Target: DUF402 domain-containing protein from *Halonatronomonas betaini*.

Target sequence: MKTGLYKWGDYDFQYNFELIDVFKIVPNGVLCLTSALAYYDLTTYNPWQYEIAIERSKKVTLADYPPIKLVYFSSKQLELGIIEVDIDGHTVRIYDLEKTICDCVRYRNKIGIDIVKEGIKEYLKRKDKDLNKLMKYAEVCRVQKIIKEYLEVLI

Starting binder, the first baseline: SPEAERERRRAAVVKRLREAVFVARRLQQAIKILKRRRRDGESTPRDEAILRILEFLLEVAVANAERLRAALEEVEAQ

Predicted complex (target, then binder):
């Protein structure tokens, strides 16, 4: 058994073969929202679908497995904060910590306010947090007021 | 027909694979909850005993999902 199943927070987000297959189907997509929260260990929730951001103009034919939930972003929202990680020699595209928080706040009514509050609370505990970067991204994503309100309660 | 029979086999393997992954994900979620209690100084001896059981069950579930993934690859190669 390859240790890759444990490397992302032990058991946190964890069928590397599924994620590899997801990016074969949606190679230009970006892992986002609760799926990215789970990757970063910012939630105990383990989503049953892989949430993948793509550009609104893109067409993608999905398979019956693995389960993918497409999320359509504008070009400006899509391009911000993308990083690439290597999983068993395959490239996976994911939003960084701060962009993940911004996107979750933007979509808080769809993914759940409690999940978003948990995500921010756990993010603030991280040593690698960058609040200046967060607020810069929040301005681009037009969620700076909401994030500021949450931070005032949690700090 | 042989084609229809292969598709029925593929669909059955996919169904079992989805079920195996679903079980693994629920175990992972439960494990994460207990690990957070440990991190926060709230873990009990019962929590630690349960955690060991869940980690073993997850290991079994992962092995089963890997076996089913291999079976799916074999069907798709036919």
């Amino acid at each position: 058994m390859k240790t890759g199943l444990y490397k992302w927070g032990d058991y946190d987000f964890q069928y590397n073969f599924e994620l590899i297959d997801v990016f074969k189907i949606v190679p230009n997509g970006v892992l986002c929202l609760t799926s990215a929260l789970a990757y970063y260990d910012l939630t105990t929730y383990n989503p049953w679908q892989y949430e993948i951001a793509i550009e609104r103009s893109k067409k993608v034919t999905l398979a019956d497995y693995p389960p993918i939930k497409l999320v359509y972003f504008s070009s400006k929202q899509l391009e911000l904060g993308i990083i690439e990680v290597d999983i068993d020699g395959h490239t996976v595209r994911i939003y960084d910590l701060e962009k993940t928080i911004c996107d979750c706040v933007r979509y808080r009514n769809k993914i759940g306010i409690d999940i978003v509050k948990e995500g921010i609370k756990e993010y603030l505990k991280r040593k690698d947090k960058d609040l200046n970067k967060l607020m810069k991204y929040a301005e681009v994503c037009r969620v700076q007021k909401i994030i500021k309100e949450y931070l005032e309660v949690l700090i | 027909s042989p084609e229809a029979e292969r598709e029925r086999r593929r669909a059955a393997v996919v169904k079992r694979l989805r079920e195996a992954v679903f079980v693994a994900r629920r175990l992972q979620q439960a494990i994460k909850i207990l690990k957070r209690r440990r991190r926060d100084g709230e873990s009990t001896p019962r929590d630690e005993a349960i955690l060991r059981i869940l980690e073993f069950l997850l290991e079994v579930a992962v092995a089963n999902a890997e076996r089913l993934r291999a079976a799916l690859e074999e069907v798709e190669a036919q």

Every structure and outcome below is computed, so what is described is a predicted change in binding, not a measured one.

## Mutant 1: positions 10, 39 and 66

The substitutions were R10→H, R39→S and E66→L. On the binder's first helix, R10 formed a salt bridge with the target's D64, and R39 formed one with E122 while lying near the like-charged K125. On the second helix, E66 packed against F17.

By the model, this mutant was less likely to bind, and the baseline stayed. H10 and S39 had no steady target contact, while L66 still packed on F17. The probable cost was the loss of two charge pairs, which a leucine already resting on the same phenylalanine did not offset.

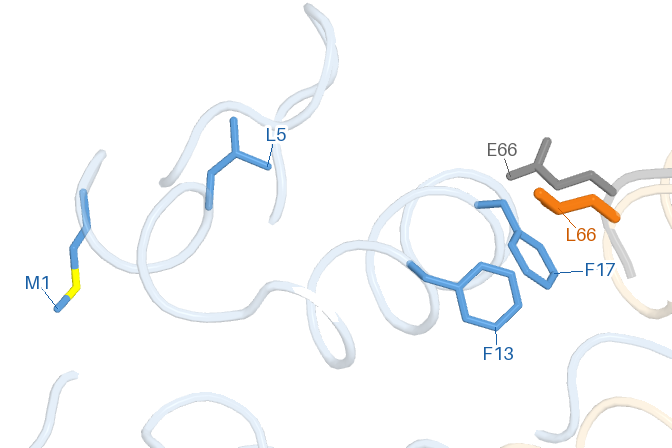
Close-up of E66→L, with the old side chain in gray, the new one in orange and target residues M1, L5, F13 and F17 in blue. Only one of the repeated predictions is pictured each time, with dashes for its possible hydrogen bonds; the description keeps to bonds found in a majority of the models.

## Mutant 2: positions 36, 55 and 63

Here R36→K, E55→Y and A63→W were combined. R36, on helix 1, was a hub: it formed salt bridges with E118 and E122, hydrogen-bonded to the backbone of D41, and packed on T43, T44 and E122. On helix 2, E55 only grazed Y11, and A63 touched nothing steadily.

The model rated the mutant less likely to bind than the baseline, which was kept. K36 held only the E122 salt bridge and now sat near K125. Y55 and W63 found no steady contact, and the hydrogen bonds from R26, Q28 and Q29 to N46 disappeared. Lysine probably could not replace all of arginine's polar contacts.

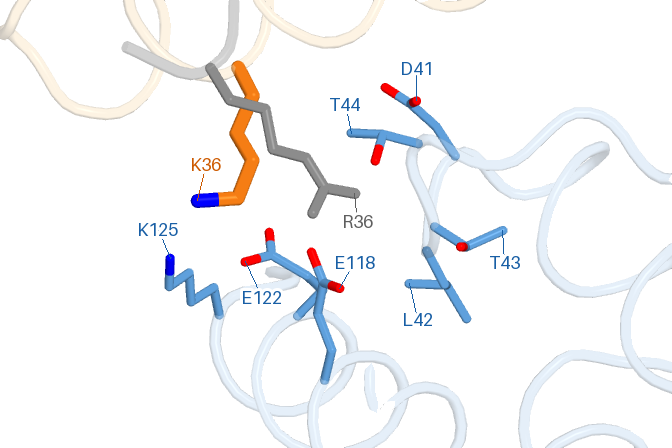
Close-up of R36→K, with target residues D41, L42, T43, T44, E118, E122 and K125.

## Mutant 3: positions 28, 61, 66 and 69

This mutant carried Q28→Y, A61→W, E66→H and R69→M. Q28, on helix 1, hydrogen-bonded to N46. On helix 2, A61 had no steady contact, E66 packed on F17, and R69 packed on F17 while forming a salt bridge with D21.

It was much less likely to bind, by the model, so the baseline was unchanged. Y28 packed on Q14 instead of bonding to N46, W61 remained without contact, and H66 stayed on F17. M69 packed on F17 and Y65, but an uncharged side chain cannot pair with D21, which may explain part of the drop.

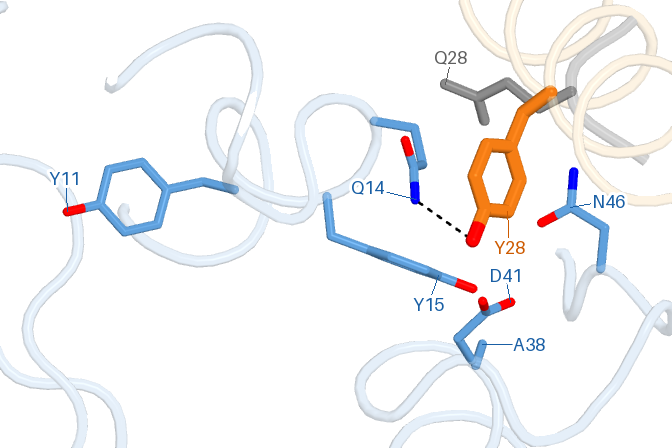
Close-up of Q28→Y, with target residues Y11, Q14, Y15, A38, D41 and N46.

## Mutant 4: positions 28, 29, 31 and 32

Four substitutions fell close together on helix 1: Q28→H, Q29→Y, I31→F and K32→D. Q28 hydrogen-bonded to N46. Q29 packed on T44 and Y45 and bonded to the backbone of N46. K32 formed a salt bridge with D41, bonded to the backbone of T43 and packed on T44. I31 had no steady contact.

The predicted likelihood of binding fell sharply, and the baseline stood. The model did not settle on a trustworthy placement, so there are no new contacts to interpret. One plausible problem is D32, which would put a negative charge where lysine had paired with D41.

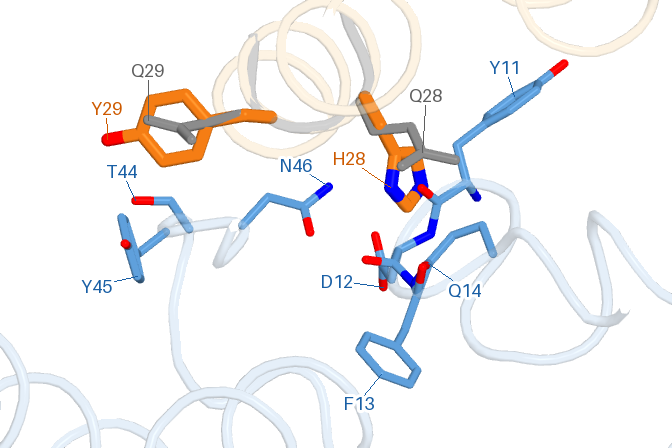
Close-up of Q28→H and Q29→Y, with the variant laid onto the earlier design's pose and target residues Y11, D12, F13, Q14, T44, Y45 and N46.

## Mutant 5: positions 10, 17, 18 and 58

The set was R10→H, L17→I, R18→L and L58→F. On helix 1, R10 paired with D64, L17 packed on Y65, and R18 brushed D64 and Y65. On helix 2, L58 just reached Y11.

By the model, this mutant was about as likely to bind as the baseline, which was retained. H10 only grazed D64, I17 stayed on Y65, and F58 made slight contact with Q14. L18 packed on Y65 and P67. That greasy contact may have balanced the weakened charge pair at position 10.

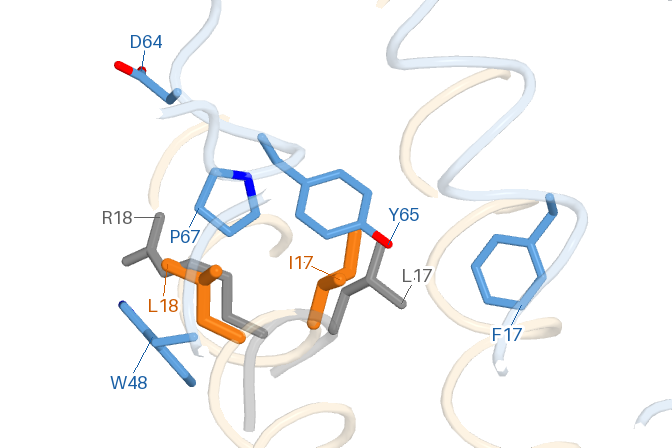
Close-up of R18→L and L17→I, with target residues F17, W48, D64, Y65 and P67.

## Mutant 6: positions 31, 36 and 69

I31→A, R36→Q and R69→K were tried together. I31, on helix 1, made no steady contact; R36 was still the hub facing D41, E118 and E122; and R69, on helix 2, held F17 and D21.

Binding was judged less likely, leaving the baseline in place. The whole binder shifted on the target. Q36 touched nothing steadily, and R25 and R26 lost contacts with N46, whereas K69 kept both its packing on F17 and its salt bridge with D21. Loss of the charge at position 36 is a reasonable suspect.

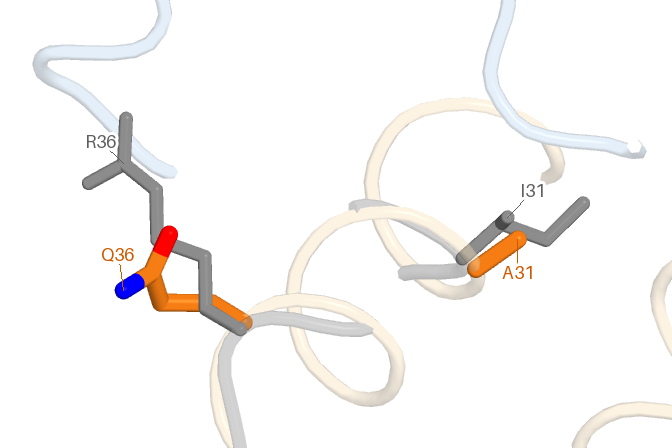
Close-up of R36→Q and I31→A, with the old binder laid onto the new pose and no target residue close enough to be drawn.

## Mutant 7: positions 10, 25, 36 and 58

The substitutions were R10→E, R25→K, R36→K and L58→R. R25, in the middle of helix 1, formed a salt bridge with E18, packed on N46 and W48, and hydrogen-bonded to Y50 and to the backbone of P47; its own backbone bonded to N46. R10 paired with D64, R36 with E118 and E122, and L58 grazed Y11.

This mutant was less likely to bind, by the model, and was not carried forward. K25 kept E18 and N46 but lost W48, P47 and Y50. K36 kept only T44 and lay near K125, E10 had no steady contact, and R58 still grazed Y11. Placing an acid at position 10, near D64, was probably unfavorable.

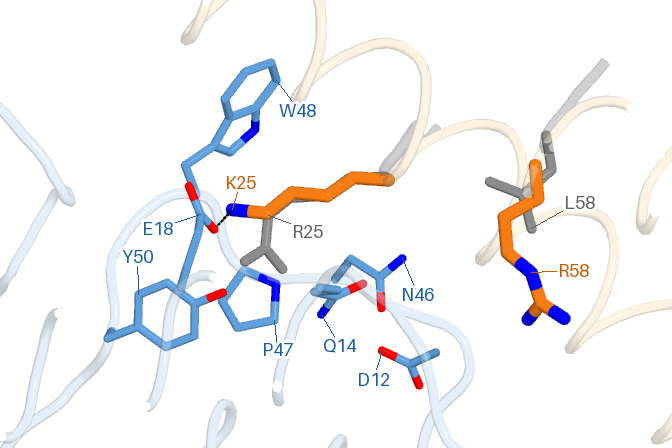
Close-up of R25→K and L58→R, with target residues D12, Q14, E18, N46, P47, W48 and Y50.

## Mutant 8: positions 29, 32 and 62

Q29→E and K32→I changed helix 1, and V62→A changed helix 2. Q29 packed on T44 and Y45 and bonded to the backbone of N46; K32 contacted D41, T43 and T44; V62 had no steady contact.

The model made binding less likely than for the baseline, which remained. E29 held on to N46 but left T44 and Y45. I32 packed on T44 alone, and A62 grazed F13. Isoleucine has no charge to offer D41, a likely part of the loss.

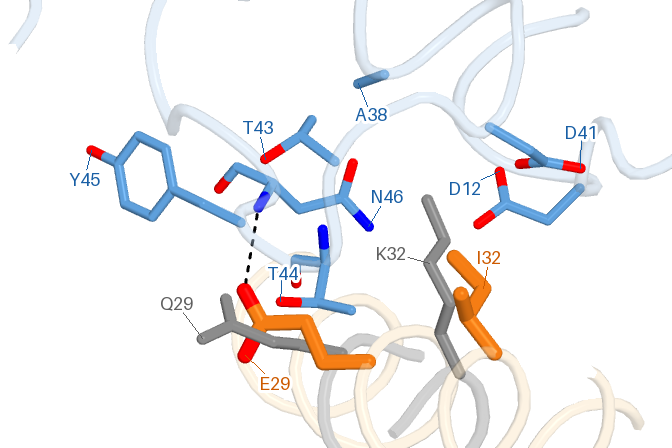
Close-up of K32→I and Q29→E, with target residues D12, A38, D41, T43, T44, Y45 and N46.

## Mutant 9: positions 25, 66 and 69

This combination was R25→S, E66→V and R69→M. R25 spanned E18, N46, P47, W48 and Y50 from helix 1, while E66 and R69 lay against F17 from helix 2, R69 also pairing with D21.

It was far less likely to bind, by the model, and the baseline held. S25 contacted only N46, V66 made no steady contact, and M69 packed on F17 and E18. Two positive charges that had faced target acids were gone, which probably mattered.

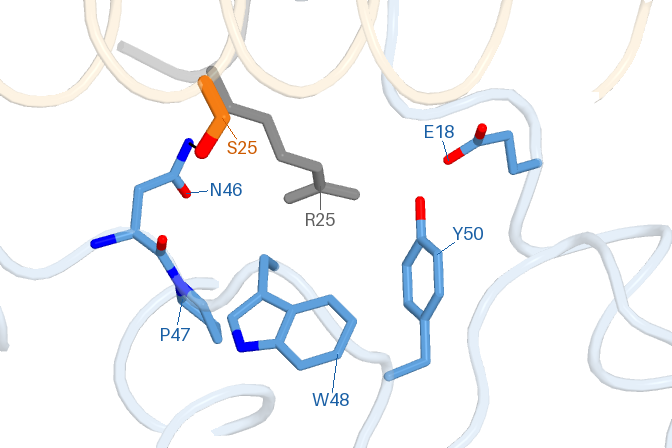
Close-up of R25→S, with target residues E18, N46, P47, W48 and Y50.

## Mutant 10: positions 21, 25, 59 and 66

V21→S, R25→K, E59→P and E66→L were combined. V21 packed on E18 from helix 1, beside R25 with its broad set of contacts. On helix 2, E59 had no steady contact and E66 packed on F17.

By the model, this mutant was more likely to bind, and it became the new baseline. S21 hydrogen-bonded to Q14 and E18. K25 kept the E18 salt bridge and N46, packed on Y50 and bonded to the backbone of W48. L66 stayed on F17, and P59 remained without contact. Serine's polarity may suit this spot better than valine, but the four changes cannot be separated.

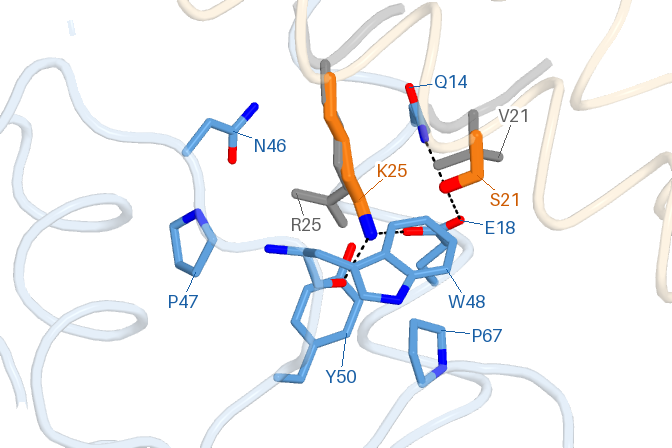
Close-up of R25→K and V21→S, with target residues Q14, E18, N46, P47, W48, Y50 and P67.

## Mutant 11: positions 14, 17, 28 and 39

All four substitutions were on helix 1: V14→R, L17→F, Q28→I and R39→Y. V14 packed on D64, L17 packed on Y65, Q28 hydrogen-bonded to N46, and R39 paired with E122.

Predicted binding became much less likely, so mutant 10 remained the baseline. No reliable placement emerged, and the contacts therefore cannot explain the result. Isoleucine's inability to hydrogen-bond with N46 through its side chain is one possible factor.

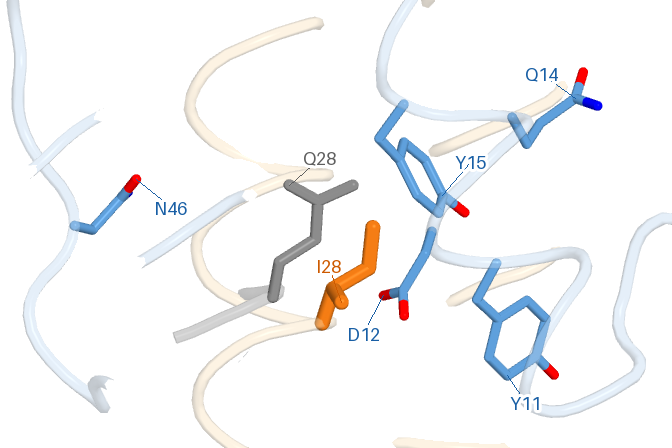
Close-up of Q28→I, with target residues Y11, D12, Q14, Y15 and N46.

## Mutant 12: positions 17, 18, 24 and 69

The changes were L17→N, R18→H and A24→Q on helix 1, with R69→M on helix 2. L17 packed on Y65, R18 bonded to the backbone of D64, A24 packed on Q14, and R69 paired with D21, close to K24.

The mutant was far less likely to bind, by the model, and was set aside. N17 still touched Y65, H18 kept its bond and added W48, and Q24 bonded to Q14. M69 packed on F17 and Y65 but gave up D21. Lost charge at 69 and a polar side chain against Y65 are both plausible causes.

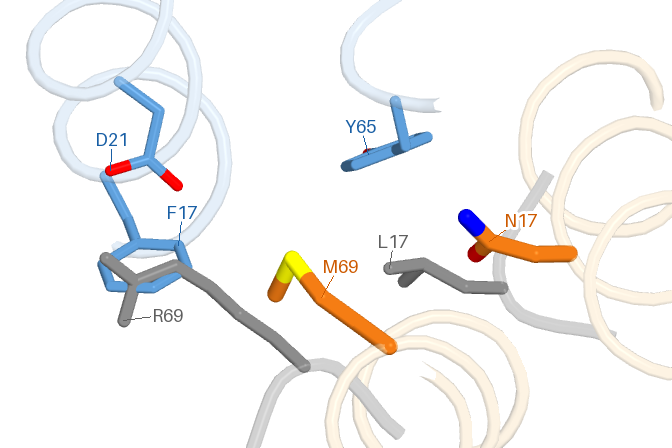
Close-up of R69→M and L17→N, with target residues F17, D21 and Y65.

## Mutant 13: positions 18, 55 and 58

R18→L, E55→Q and L58→F were introduced. R18, on helix 1, bonded to the backbone of D64; E55 and L58, on helix 2, had no steady contact.

This mutant was more likely to bind, by the model, and replaced the baseline. L18 packed on W48, Y65 and P67, Q55 on Y11, and F58 on F13. Nearby, A24, K25 and V62 packed on Y15. Added contact with the target's aromatic residues probably helped, though no single substitution can claim the gain.

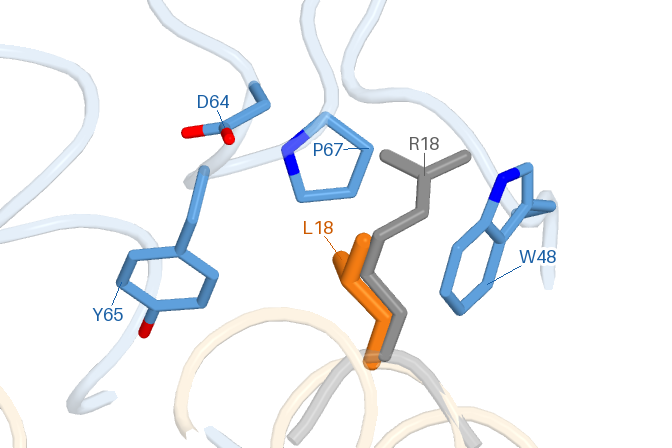
Close-up of R18→L, with target residues W48, D64, Y65 and P67.

## Mutant 14: positions 10, 25, 55 and 69

Here R10→F, K25→H, Q55→F and R69→N were made together. R10 paired with D64, K25 with E18, and R69 with D21, while Q55 packed on Y11.

Binding was far less likely in the model's estimate, and mutant 13 stayed the baseline. The placement was too uncertain for its contacts to be read. Three basic side chains facing acids had been replaced, which is the simplest explanation.

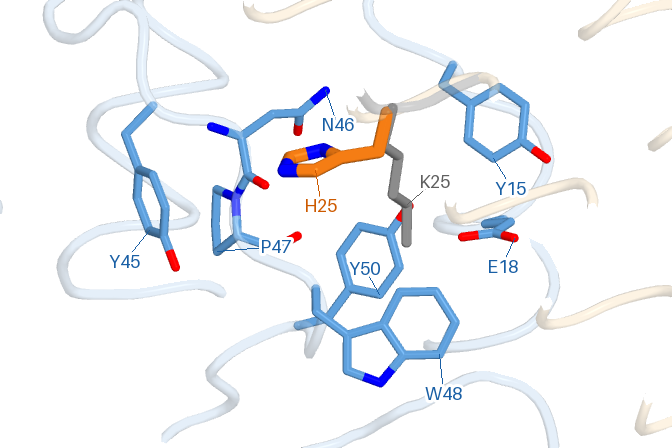
Close-up of K25→H, with the variant laid onto the earlier design's pose and target residues Y15, E18, Y45, N46, P47, W48 and Y50.

## Mutant 15: positions 14, 16 and 26

V14→L, R16→N and R26→Q all altered helix 1. V14 packed on D64, R16 had no steady contact, and R26 bonded to the backbone of N46.

By the model, the mutant was less likely to bind than the baseline, which was kept. L14 stayed on D64 and N16 remained without contact. Q26 bonded to N46 and packed on it, but K25 lost its own contacts with N46 and the W48 backbone, gaining a bond to Y50. The disturbance at K25 may be the cost.

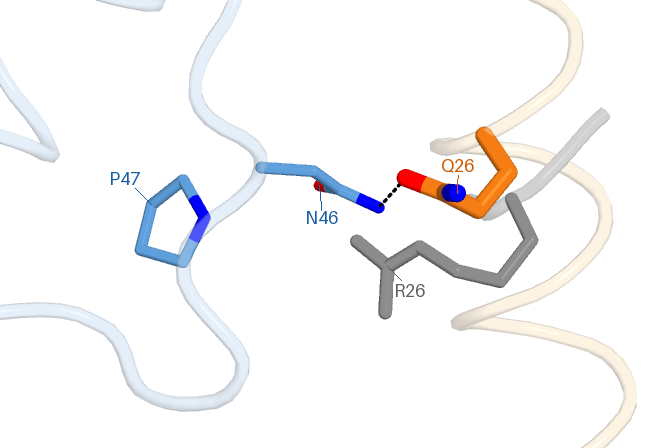
Close-up of R26→Q, with target residues N46 and P47.

## Mutant 16: positions 18, 32, 35 and 55

The substitutions were L18→I, K32→Q and K35→N on helix 1, and Q55→K on helix 2. L18 packed on W48, Y65 and P67, K32 on T44, and Q55 on Y11; K35 brushed D10, Y11 and D12.

The model considered it less likely to bind, and the baseline did not change. I18 lost Y65, Q32 packed on D41, N35 had no steady contact, and K55 stayed on Y11. K25 again lost N46 and the W48 backbone. That loss, together with a poorer fit at 18, may account for the result.

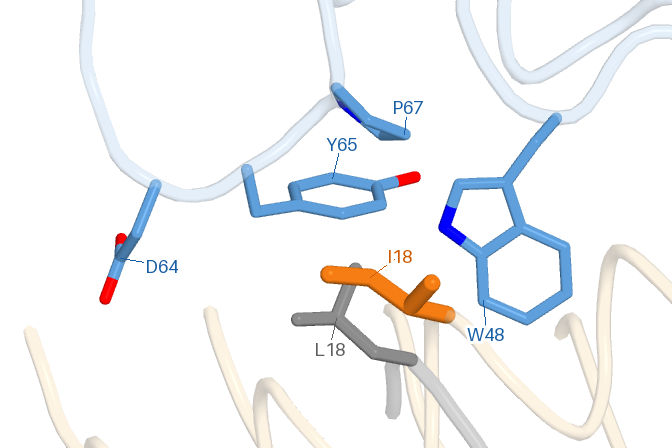
Close-up of L18→I, with target residues W48, D64, Y65 and P67.

## The final design

Mutant 13 was the overall best, and by the model far more likely to bind than the starting design. It combines V21→S, R25→K, E59→P and E66→L with R18→L, E55→Q and L58→F.

Final binder: SPEAERERRRAAVVKRLLEASFVAKRLQQAIKILKRRRRDGESTPRDEAILRILQFLFPVAVANALRLRAALEEVEAQ

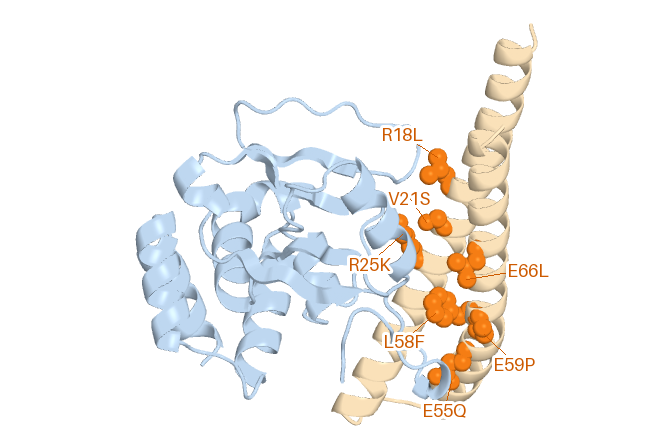
The whole final complex, with the target in pale blue, the binder in pale orange and the side chains that differ from the start shown as orange spheres.

## What this target wants from a binder

The predictions favor a first helix that is basic where it meets the target's acids. Arginine at 36, facing E118 and E122, was never replaced without a loss, even by lysine. Position 69, facing D21, seems to need a positive charge: methionine and asparagine appeared only in much poorer mutants, while lysine preserved the contacts. Position 25 accepts lysine, but serine and histidine came with large losses. Lysine is the safest choice at 32.

Around N46, glutamine at 28 is favored, since tyrosine, histidine and isoleucine all accompanied steep drops. Changes at 26 and 29 did not help either.

Greasy side chains belong beside the target's aromatics: leucine at 18 against W48, Y65 and P67, leucine or perhaps isoleucine at 17 against Y65, phenylalanine at 58 near F13, and leucine at 66 on F17. Leucine at 66 also appeared in a poorer mutant, so it is not sufficient alone.

What the predictions advise against is acid near D64 or D41, and trading a charge pair for a greasy contact. Most substitutions were tested in groups, so these remain leads rather than isolated effects.